# A nanobody against a bacterial repressor

The starting design is a 120-residue nanobody with no settled place on its target, a bacterial repressor or one domain of it. Every structure here is computed, and every effect on binding comes from a model's assessment of the predicted interface rather than from measurement.

Target sequence: MAPIDPELLDIILKIDNVDDLTHFFEDIFTPAELDDLSLRWKLLKDLHKGMAQRKIADKYGISLCKITRGSKILKRKDSTVLKLLSARP

Starting nanobody: QVQLQESGGGLVQAGGSLRLSCAASGSIDSVFSMGWYRQAPGKQRELVAAIFSDGSILYANSVKGRFTISRDNAANTVYLQMNSLKPEDTAVYYCNVRLRISSFNIETYWGQGTQVTVSS

Backbone model:
């Protein structure tokens, strides 16, 4: 049902500075997992700017499958990711 | 075209309260969000609070628990209640409205800004 342990989410929400949050992620994830996480955010930003999906795949050397998944996320009604990207200054 | 008019800014003592209002007029079908941003001298404009069309709300961490955003859909007006004000809240506050033009194409409109000054 819930893919993420609610306690983990609660702990993340209590971290209030970048240094501690960075150390937390570095403790929990492998470098490869962190690279993938960062890449997912970068491709969502490029999609939001209107970059063509094939251009994004070439830019990062990743499959179109990951980019199509990102596009579907942004197209959802009331997408949380779209809200966060739109709210950036 | 959308026009935004902010009001409610001013000078207040630390610990005090202010309520900002922003009335939207013009072509405001398909509102995605309404919100408040602020910019202190020499700093980048930053999010304060946003309220989305589904009623969900996003606050900057620095204002959680002190500021409350609300919206009157009939009047196309968004409010920011600012309590427990601190000198670091001093900034020009800007209303914005975001319209969803297509699946992920968002247009953004900004108000003129209203000065909020919090004295110690």
């Amino acid at each position: 049902m819930a893919p993420i342990d609610p306690e983990l989410l609660d702990i993340i929400l209590k971290i209030d500075n970048v240094d501690d949050l960075t150390h937390f992620f570095e403790d929990i994830f492998t470098p490869a997992e962190l690279d993938d996480l960062s890449l997912r955010w970068k491709l969502l930003k490029d999609l939001h700017k209107g970059m063509a999906q094939r251009k994004i795949a070439d830019k990062y050397g990743i499959s179109l499958c990951k980019i199509t998944r990102g596009s579907k996320i942004l197209k959802r009604k009331d997408s949380t990711v779209l809200k966060l990207l739109s709210a950036r200054p | 075209q959308v026009q935004l008019q902010e009001s409610g800014g001013g000078l207040v003592q630390a610990g005090g309260s202010l309520r900002l209002s922003c009335a939207a007029s013009g072509s405001i079908d398909s509102v995605f969000s309404m919100g408040w941003y602020r910019q202190a001298p020499g700093k980048q404009r930053e999010l304060v609070a946003a309220i989305f069309s589904d009623g969900s709300i996003l606050y900057a961490n620095s204002v959680k628990g002190r500021f409350t955003i609300s919206r009157d859909n009939a009047a196309n007006t968004v409010y920011l209640q600012m309590n427990s004000l601190k000198p670091e809240d001093t900034a020009v506050y800007y209303c914005n409205v975001r319209l969803r033009i297509s699946s992920f194409n968002i247009e953004t409109y900004w108000g003129q800004g209203t000065q909020v000054t919090v004295s110690s």

Residues are numbered sequentially along each chain, not by an antibody scheme. Each mutant is built on the baseline, the best design so far, and all changes are in the nanobody.

## Position 104 and the surrounding loops

Problem: What follows from changing Asp54 to Gly and Ser56 to Asp in CDR2, with Phe104 to Thr and Ile106 to Thr in CDR3?

Solution: The set is expected to hurt. It moves a negative charge and trades hydrophobic side chains for small polar ones. Neither design docks convincingly, so contacts cannot explain the decline.

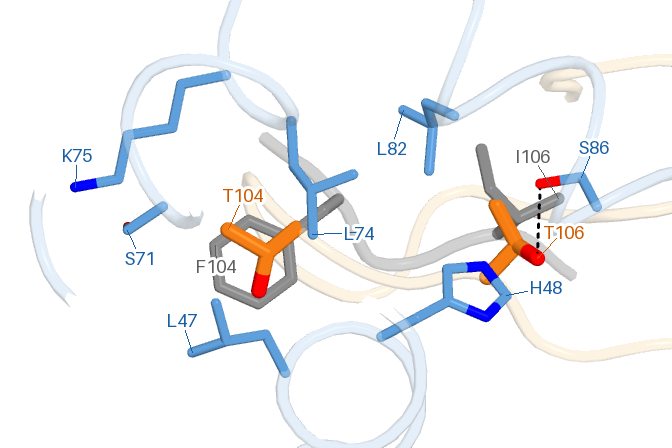
Phe104 to Thr and Ile106 to Thr near target Leu47, Leu74 and Leu82, with old side chains gray, new ones orange and target residues blue. These views use one predicted model apiece and draw its polar contacts as dashes; the discussion ignores those that don't recur across predictions.

Problem: What about Phe32 to Leu in CDR1, Phe52 to Tyr in CDR2, and Arg98 to Ser and Phe104 to Gly in CDR3?

Solution: This mutant is predicted to be damaging. It sheds aromatic surface and a positive charge, but with its placement still uncertain, the cause is unknown.

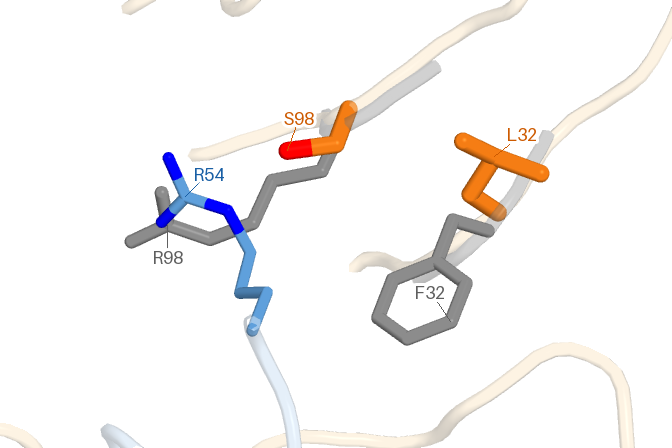
Arg98 to Ser and Phe32 to Leu with target Arg54, the old binder laid onto the new pose.

Problem: What does Phe104 to Tyr do alone?

Solution: It is expected to help, and becomes the baseline. The nanobody now has a defined position, with Tyr104 against the target's helical residues Leu47, Leu74, Lys75 and Leu82. A ring suits leucines and the hydrocarbon stem of lysine, while the added hydroxyl may suit the patch's exposed edge.

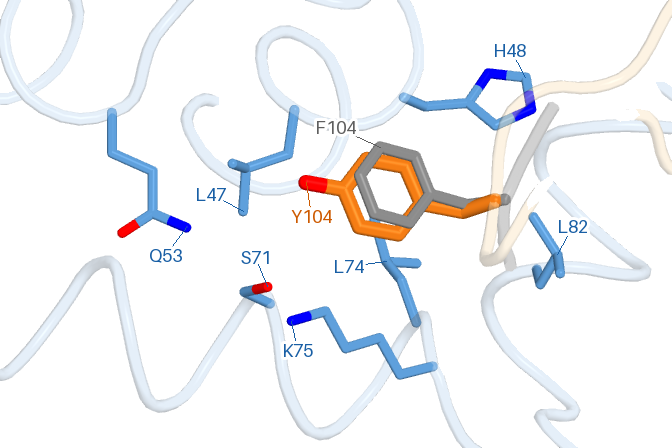
Phe104 to Tyr among target Leu47, Leu74, Lys75 and Leu82.

Problem: Suppose we change Phe32 to Leu, Arg98 to Lys, Tyr104 to Glu and Ile106 to Arg?

Solution: The prediction is severe damage, and the docking dissolves. In the baseline, Phe32, Tyr104 and Ile106 all converge on target Leu82, while Arg98 hydrogen-bonds to the backbone of target Ser86. Placing charges against a leucine patch is a plausible cause, though no change is isolated.

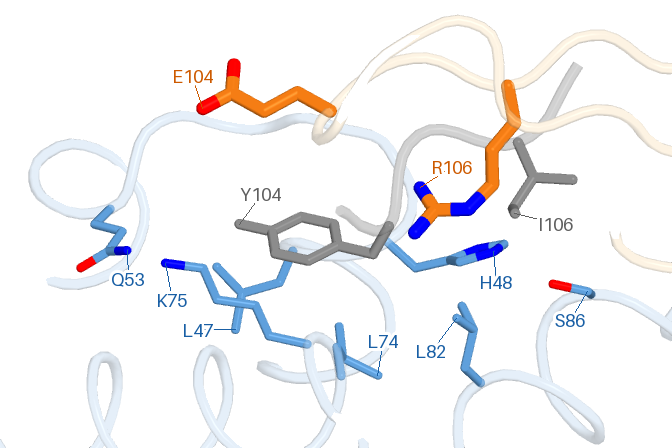
Tyr104 to Glu and Ile106 to Arg near target Leu47, Leu74 and Leu82, the mutant laid onto the baseline's pose.

Problem: How do Phe32 to Tyr and Met34 to Thr in CDR1 fare alongside Ser103 to Asp and Tyr104 to Phe?

Solution: They are predicted to be tolerated, without gain, so the baseline stays. Tyr32 keeps target Leu82 and Ser86 but loses Lys83. Phe104 keeps target Leu74 and Lys75, exchanging Leu47 and Leu82 for Ser71. Asp103 leans on target Lys75, position 34 stays clear, and the framework gains contact with target Ala87 and Pro89. In this company, the hydroxyl at 104 appears dispensable.

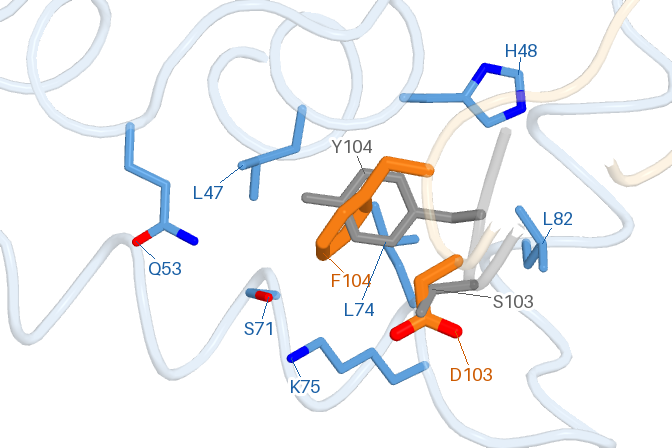
Tyr104 to Phe and Ser103 to Asp near target Ser71, Leu74 and Lys75.

## CDR2 and the neighbouring loops

Problem: What happens when Phe52 goes to Leu?

Solution: This single change is expected to hurt badly. Phe52 lies against Lys83 on a target helix, and with leucine the nanobody loses its defined position. A flat ring probably supports the long lysine side chain better than a branched group does.

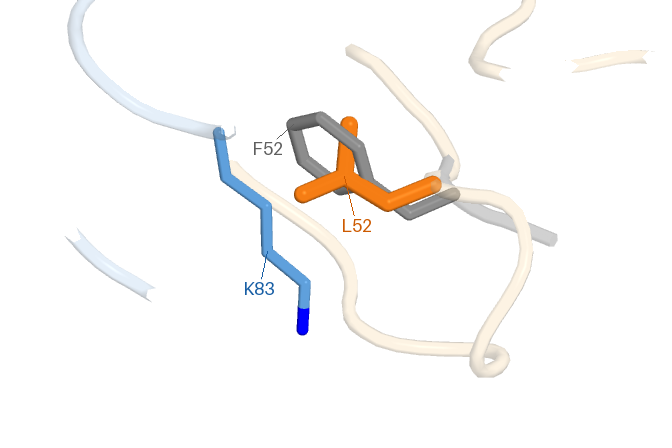
Phe52 to Leu beside target Lys83, the mutant laid onto the baseline's pose.

Problem: And Phe52 to Gly, together with Arg100 to His in CDR3?

Solution: The pair is predicted to be highly damaging, leaving no reliable docking. Glycine removes the ring beside target Lys83, and histidine shortens a side chain that only grazes target Arg76, Lys77 and Leu82. Given the previous mutant, losing the ring could be enough.

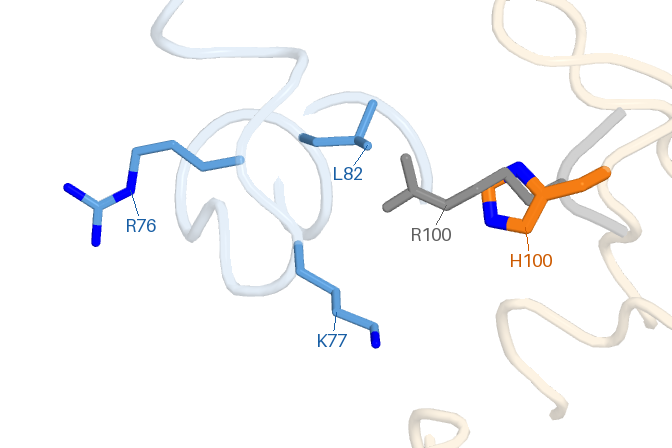
Arg100 to His near target Arg76, Lys77 and Leu82, the mutant laid onto the baseline's pose.

Problem: Does Ser102 to Glu, in CDR3, make a difference?

Solution: It is predicted to be advantageous and is carried forward. Neither side chain holds a contact with the target, yet Arg100 gains a hydrogen bond to the backbone of target Leu74, and Tyr104 reaches target Ser71. Glutamate may act indirectly, shaping CDR3 or complementing the positive charge of the target nearby.

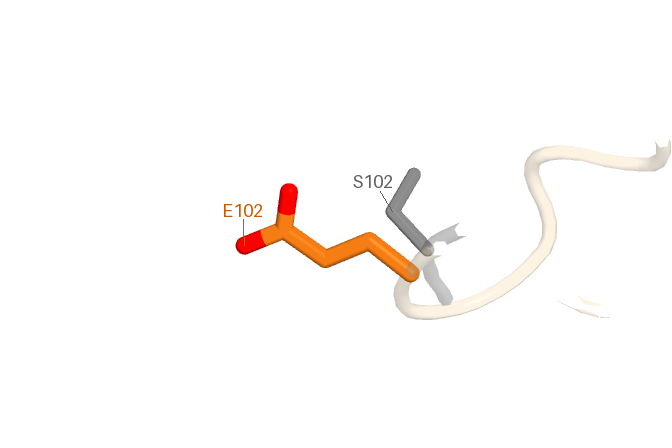
Ser102 to Glu, with no target residue close enough to be drawn.

Problem: What comes of Phe32 to Ser with Tyr104 to Met?

Solution: Expect it to hurt greatly. Phe32 covers target Leu82 and Lys83, Tyr104 fills the adjoining leucine patch, and without them the placement becomes uncertain. Tiny serine and flexible methionine probably cannot replace broad, rigid rings, though their shares of the loss are unknown.

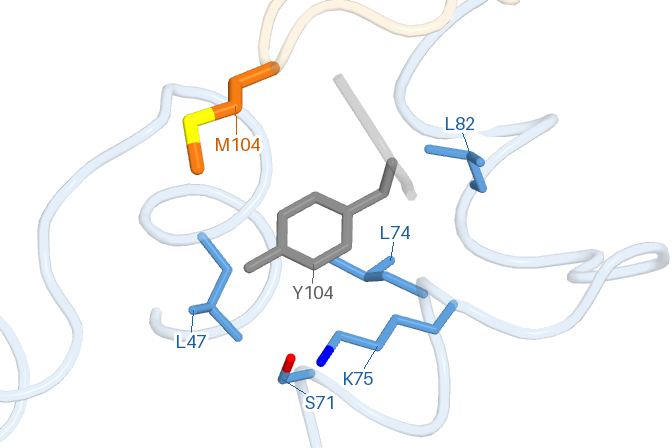
Tyr104 to Met among target Leu47, Ser71, Leu74, Lys75 and Leu82, the mutant laid onto the baseline's pose.

Problem: What is the effect of Asp54 to Leu in CDR2?

Solution: Heavy damage is predicted. Asp54 forms a salt bridge with target Lys83, which leucine cannot make, and the mutant no longer docks convincingly. That lysine seems to need a partner for its charged tip as well as a ring alongside.

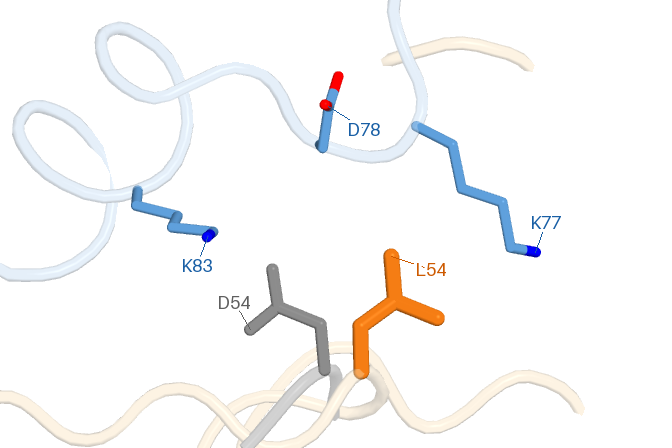
Asp54 to Leu near target Lys77, Asp78 and Lys83.

## The flanks of the binding loops

Problem: Where do Ser30 to Asn in CDR1 and Arg98 to Lys in CDR3 lead?

Solution: Together they are expected to help, and both join the baseline. Position 30 stays off the target, while Lys98, still long and positive, keeps arginine's contact and backbone hydrogen bond with target Ser86. Framework Tyr37 loses target Pro89, and Tyr104 loses target Leu47, so the contacts do not explain the gain.

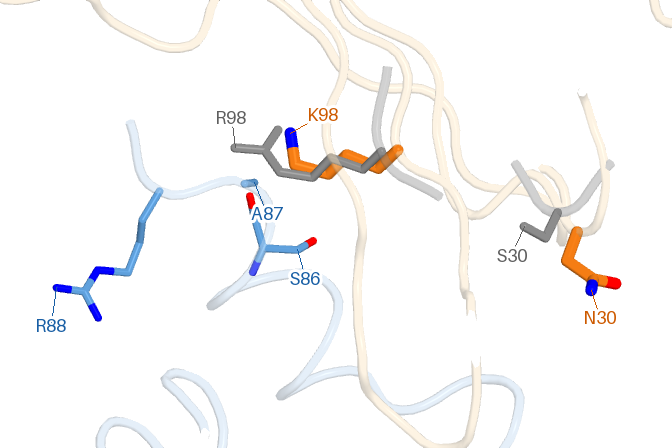
Arg98 to Lys and Ser30 to Asn, with target Ser86, Ala87 and Arg88.

Problem: How does Ser56 to Thr combine with Arg100 to Leu?

Solution: The combination is predicted to be damaging. Thr56 keeps serine's hydrogen bond to target Lys83 and adds contact there, and Ser103 settles against target Lys75. Leu100, however, loses arginine's hydrogen bonds to the backbone of target Lys75, Arg76 and Lys77, where a helix runs into a loop. That is the likelier cause, since leucine's side chain offers backbone carbonyls no donor.

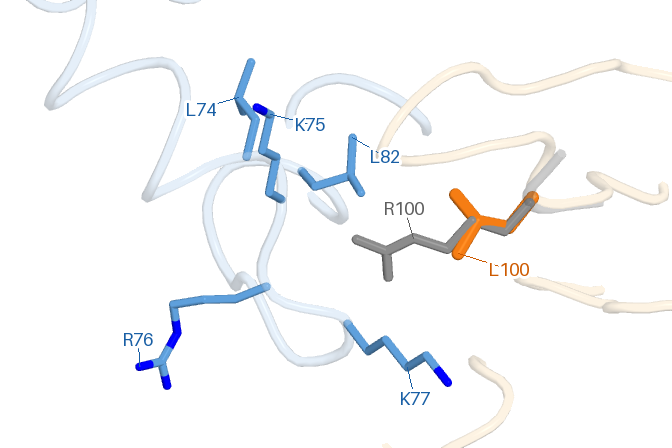
Arg100 to Leu beside target Leu74, Lys75, Arg76 and Lys77.

Problem: What about Asn105 to Arg in CDR3?

Solution: It is expected to be neutral and is not kept. Neither residue engages the target, which probably leaves room for a larger, charged side chain. Ser103 moves against target Lys75 without evident benefit.

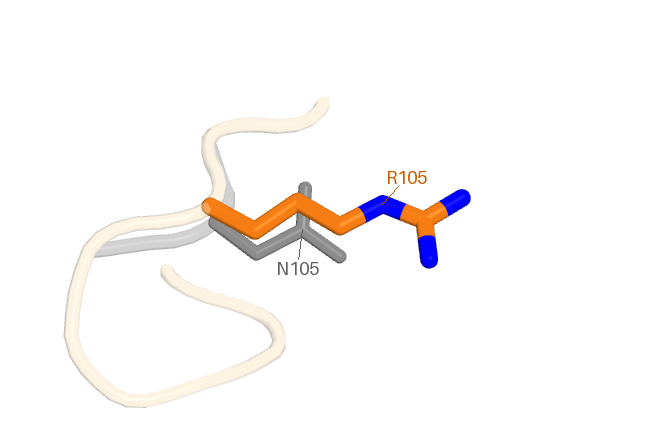
Asn105 to Arg, with no target residue within drawing range.

Problem: What if CDR2 takes Ser56 to Gly and Leu58 to Gly?

Solution: These changes are expected to hurt severely, and the nanobody's position becomes unclear. They remove Ser56's hydrogen bond to target Lys83 and Leu58's light contact with target Leu84 and Ala87. The glycines may also loosen the loop that presents Phe52 and Asp54.

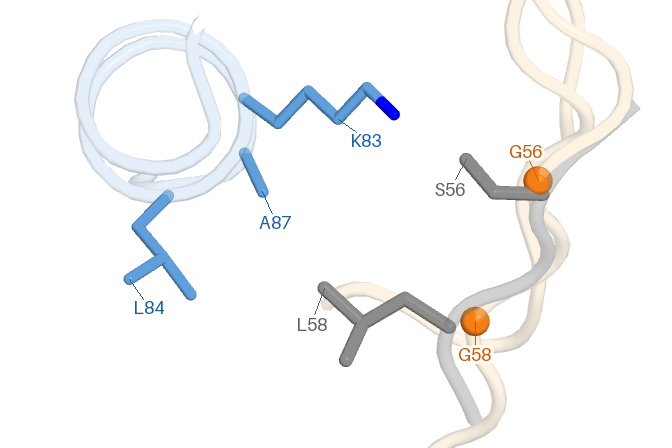
Ser56 to Gly and Leu58 to Gly near target Lys83, Leu84 and Ala87.

Problem: What results from Phe32 to Leu, Arg100 to Asp, Ser103 to Lys and Ile106 to Thr?

Solution: The set is predicted to be very damaging, with no dependable docking. Leu32 and Thr106 offer less hydrophobic cover for target Leu82, Asp100 cannot donate arginine's hydrogen bonds, and Lys103 brings a like charge toward target Lys75. Any of these could contribute.

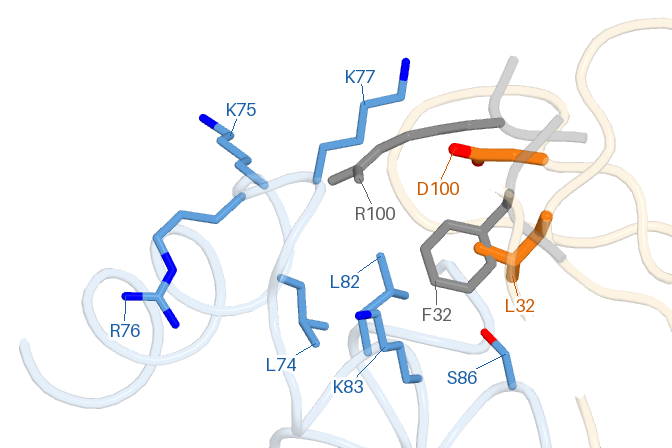
Arg100 to Asp and Phe32 to Leu near target Lys75, Arg76, Lys77, Leu82 and Lys83.

Problem: What do Ile28 to Leu, Asp29 to Ser and Ser33 to Gly in CDR1 do alongside Ser103 to Gly?

Solution: They are predicted to be advantageous, and all are kept. The CDR1 positions stay off the target, and Gly103, like serine, only brushes target Lys75. Elsewhere, framework Tyr37 and Arg45 meet target Pro89, and the nanobody's Leu47 meets target Ala87, while Lys98 loses its hydrogen bond to target Ser86. The loops may adjust to bring the framework closer, but no single change can be credited.

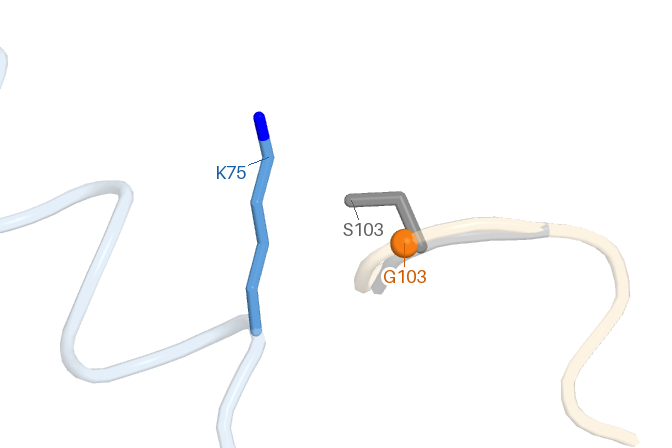
Ser103 to Gly beside target Lys75.

## What the target wants

That last mutant is the best overall. It is predicted to bind far better than the start, with moderate confidence in its interface.

Final nanobody: QVQLQESGGGLVQAGGSLRLSCAASGSLSNVFGMGWYRQAPGKQRELVAAIFSDGSILYANSVKGRFTISRDNAANTVYLQMNSLKPEDTAVYYCNVKLRIEGYNIETYWGQGTQVTVSS

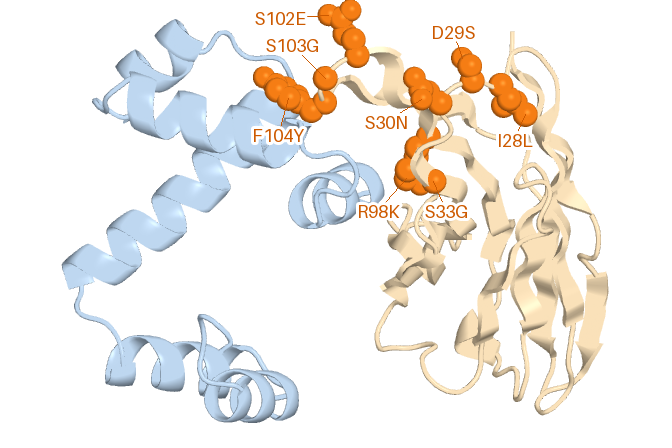
The whole final complex, target pale blue and binder pale orange, with side chains that differ from the start as orange spheres.

The predictions favor hydrophobic cover for the target's Leu47, Leu74 and Leu82: an aromatic ring at nanobody position 104, preferably tyrosine, supported by an aromatic at 32 and by Ile106. For target Lys83, they favor the ring of Phe52, the negative charge of Asp54 (despite nearby target Asp78) and a hydroxyl at 56. Phe52 and Asp54 are each backed by a single change, whereas the case for 32, 56 and 106 rests on combinations.

At the edges, they favor Arg100 as a hydrogen-bond donor to the target backbone from Leu74 to Lys77, and Glu102 just outside the contact surface. Lys98 against target Ser86, Leu58 against target Leu84, and framework Tyr37, Arg45 and Leu47 around target Ala87 and Pro89 complete the modelled interface.

They argue against stripping the rings from 32, 52 or 104, putting charges into the leucine patch, removing Lys83's polar partners, or replacing Arg100 with a shorter side chain.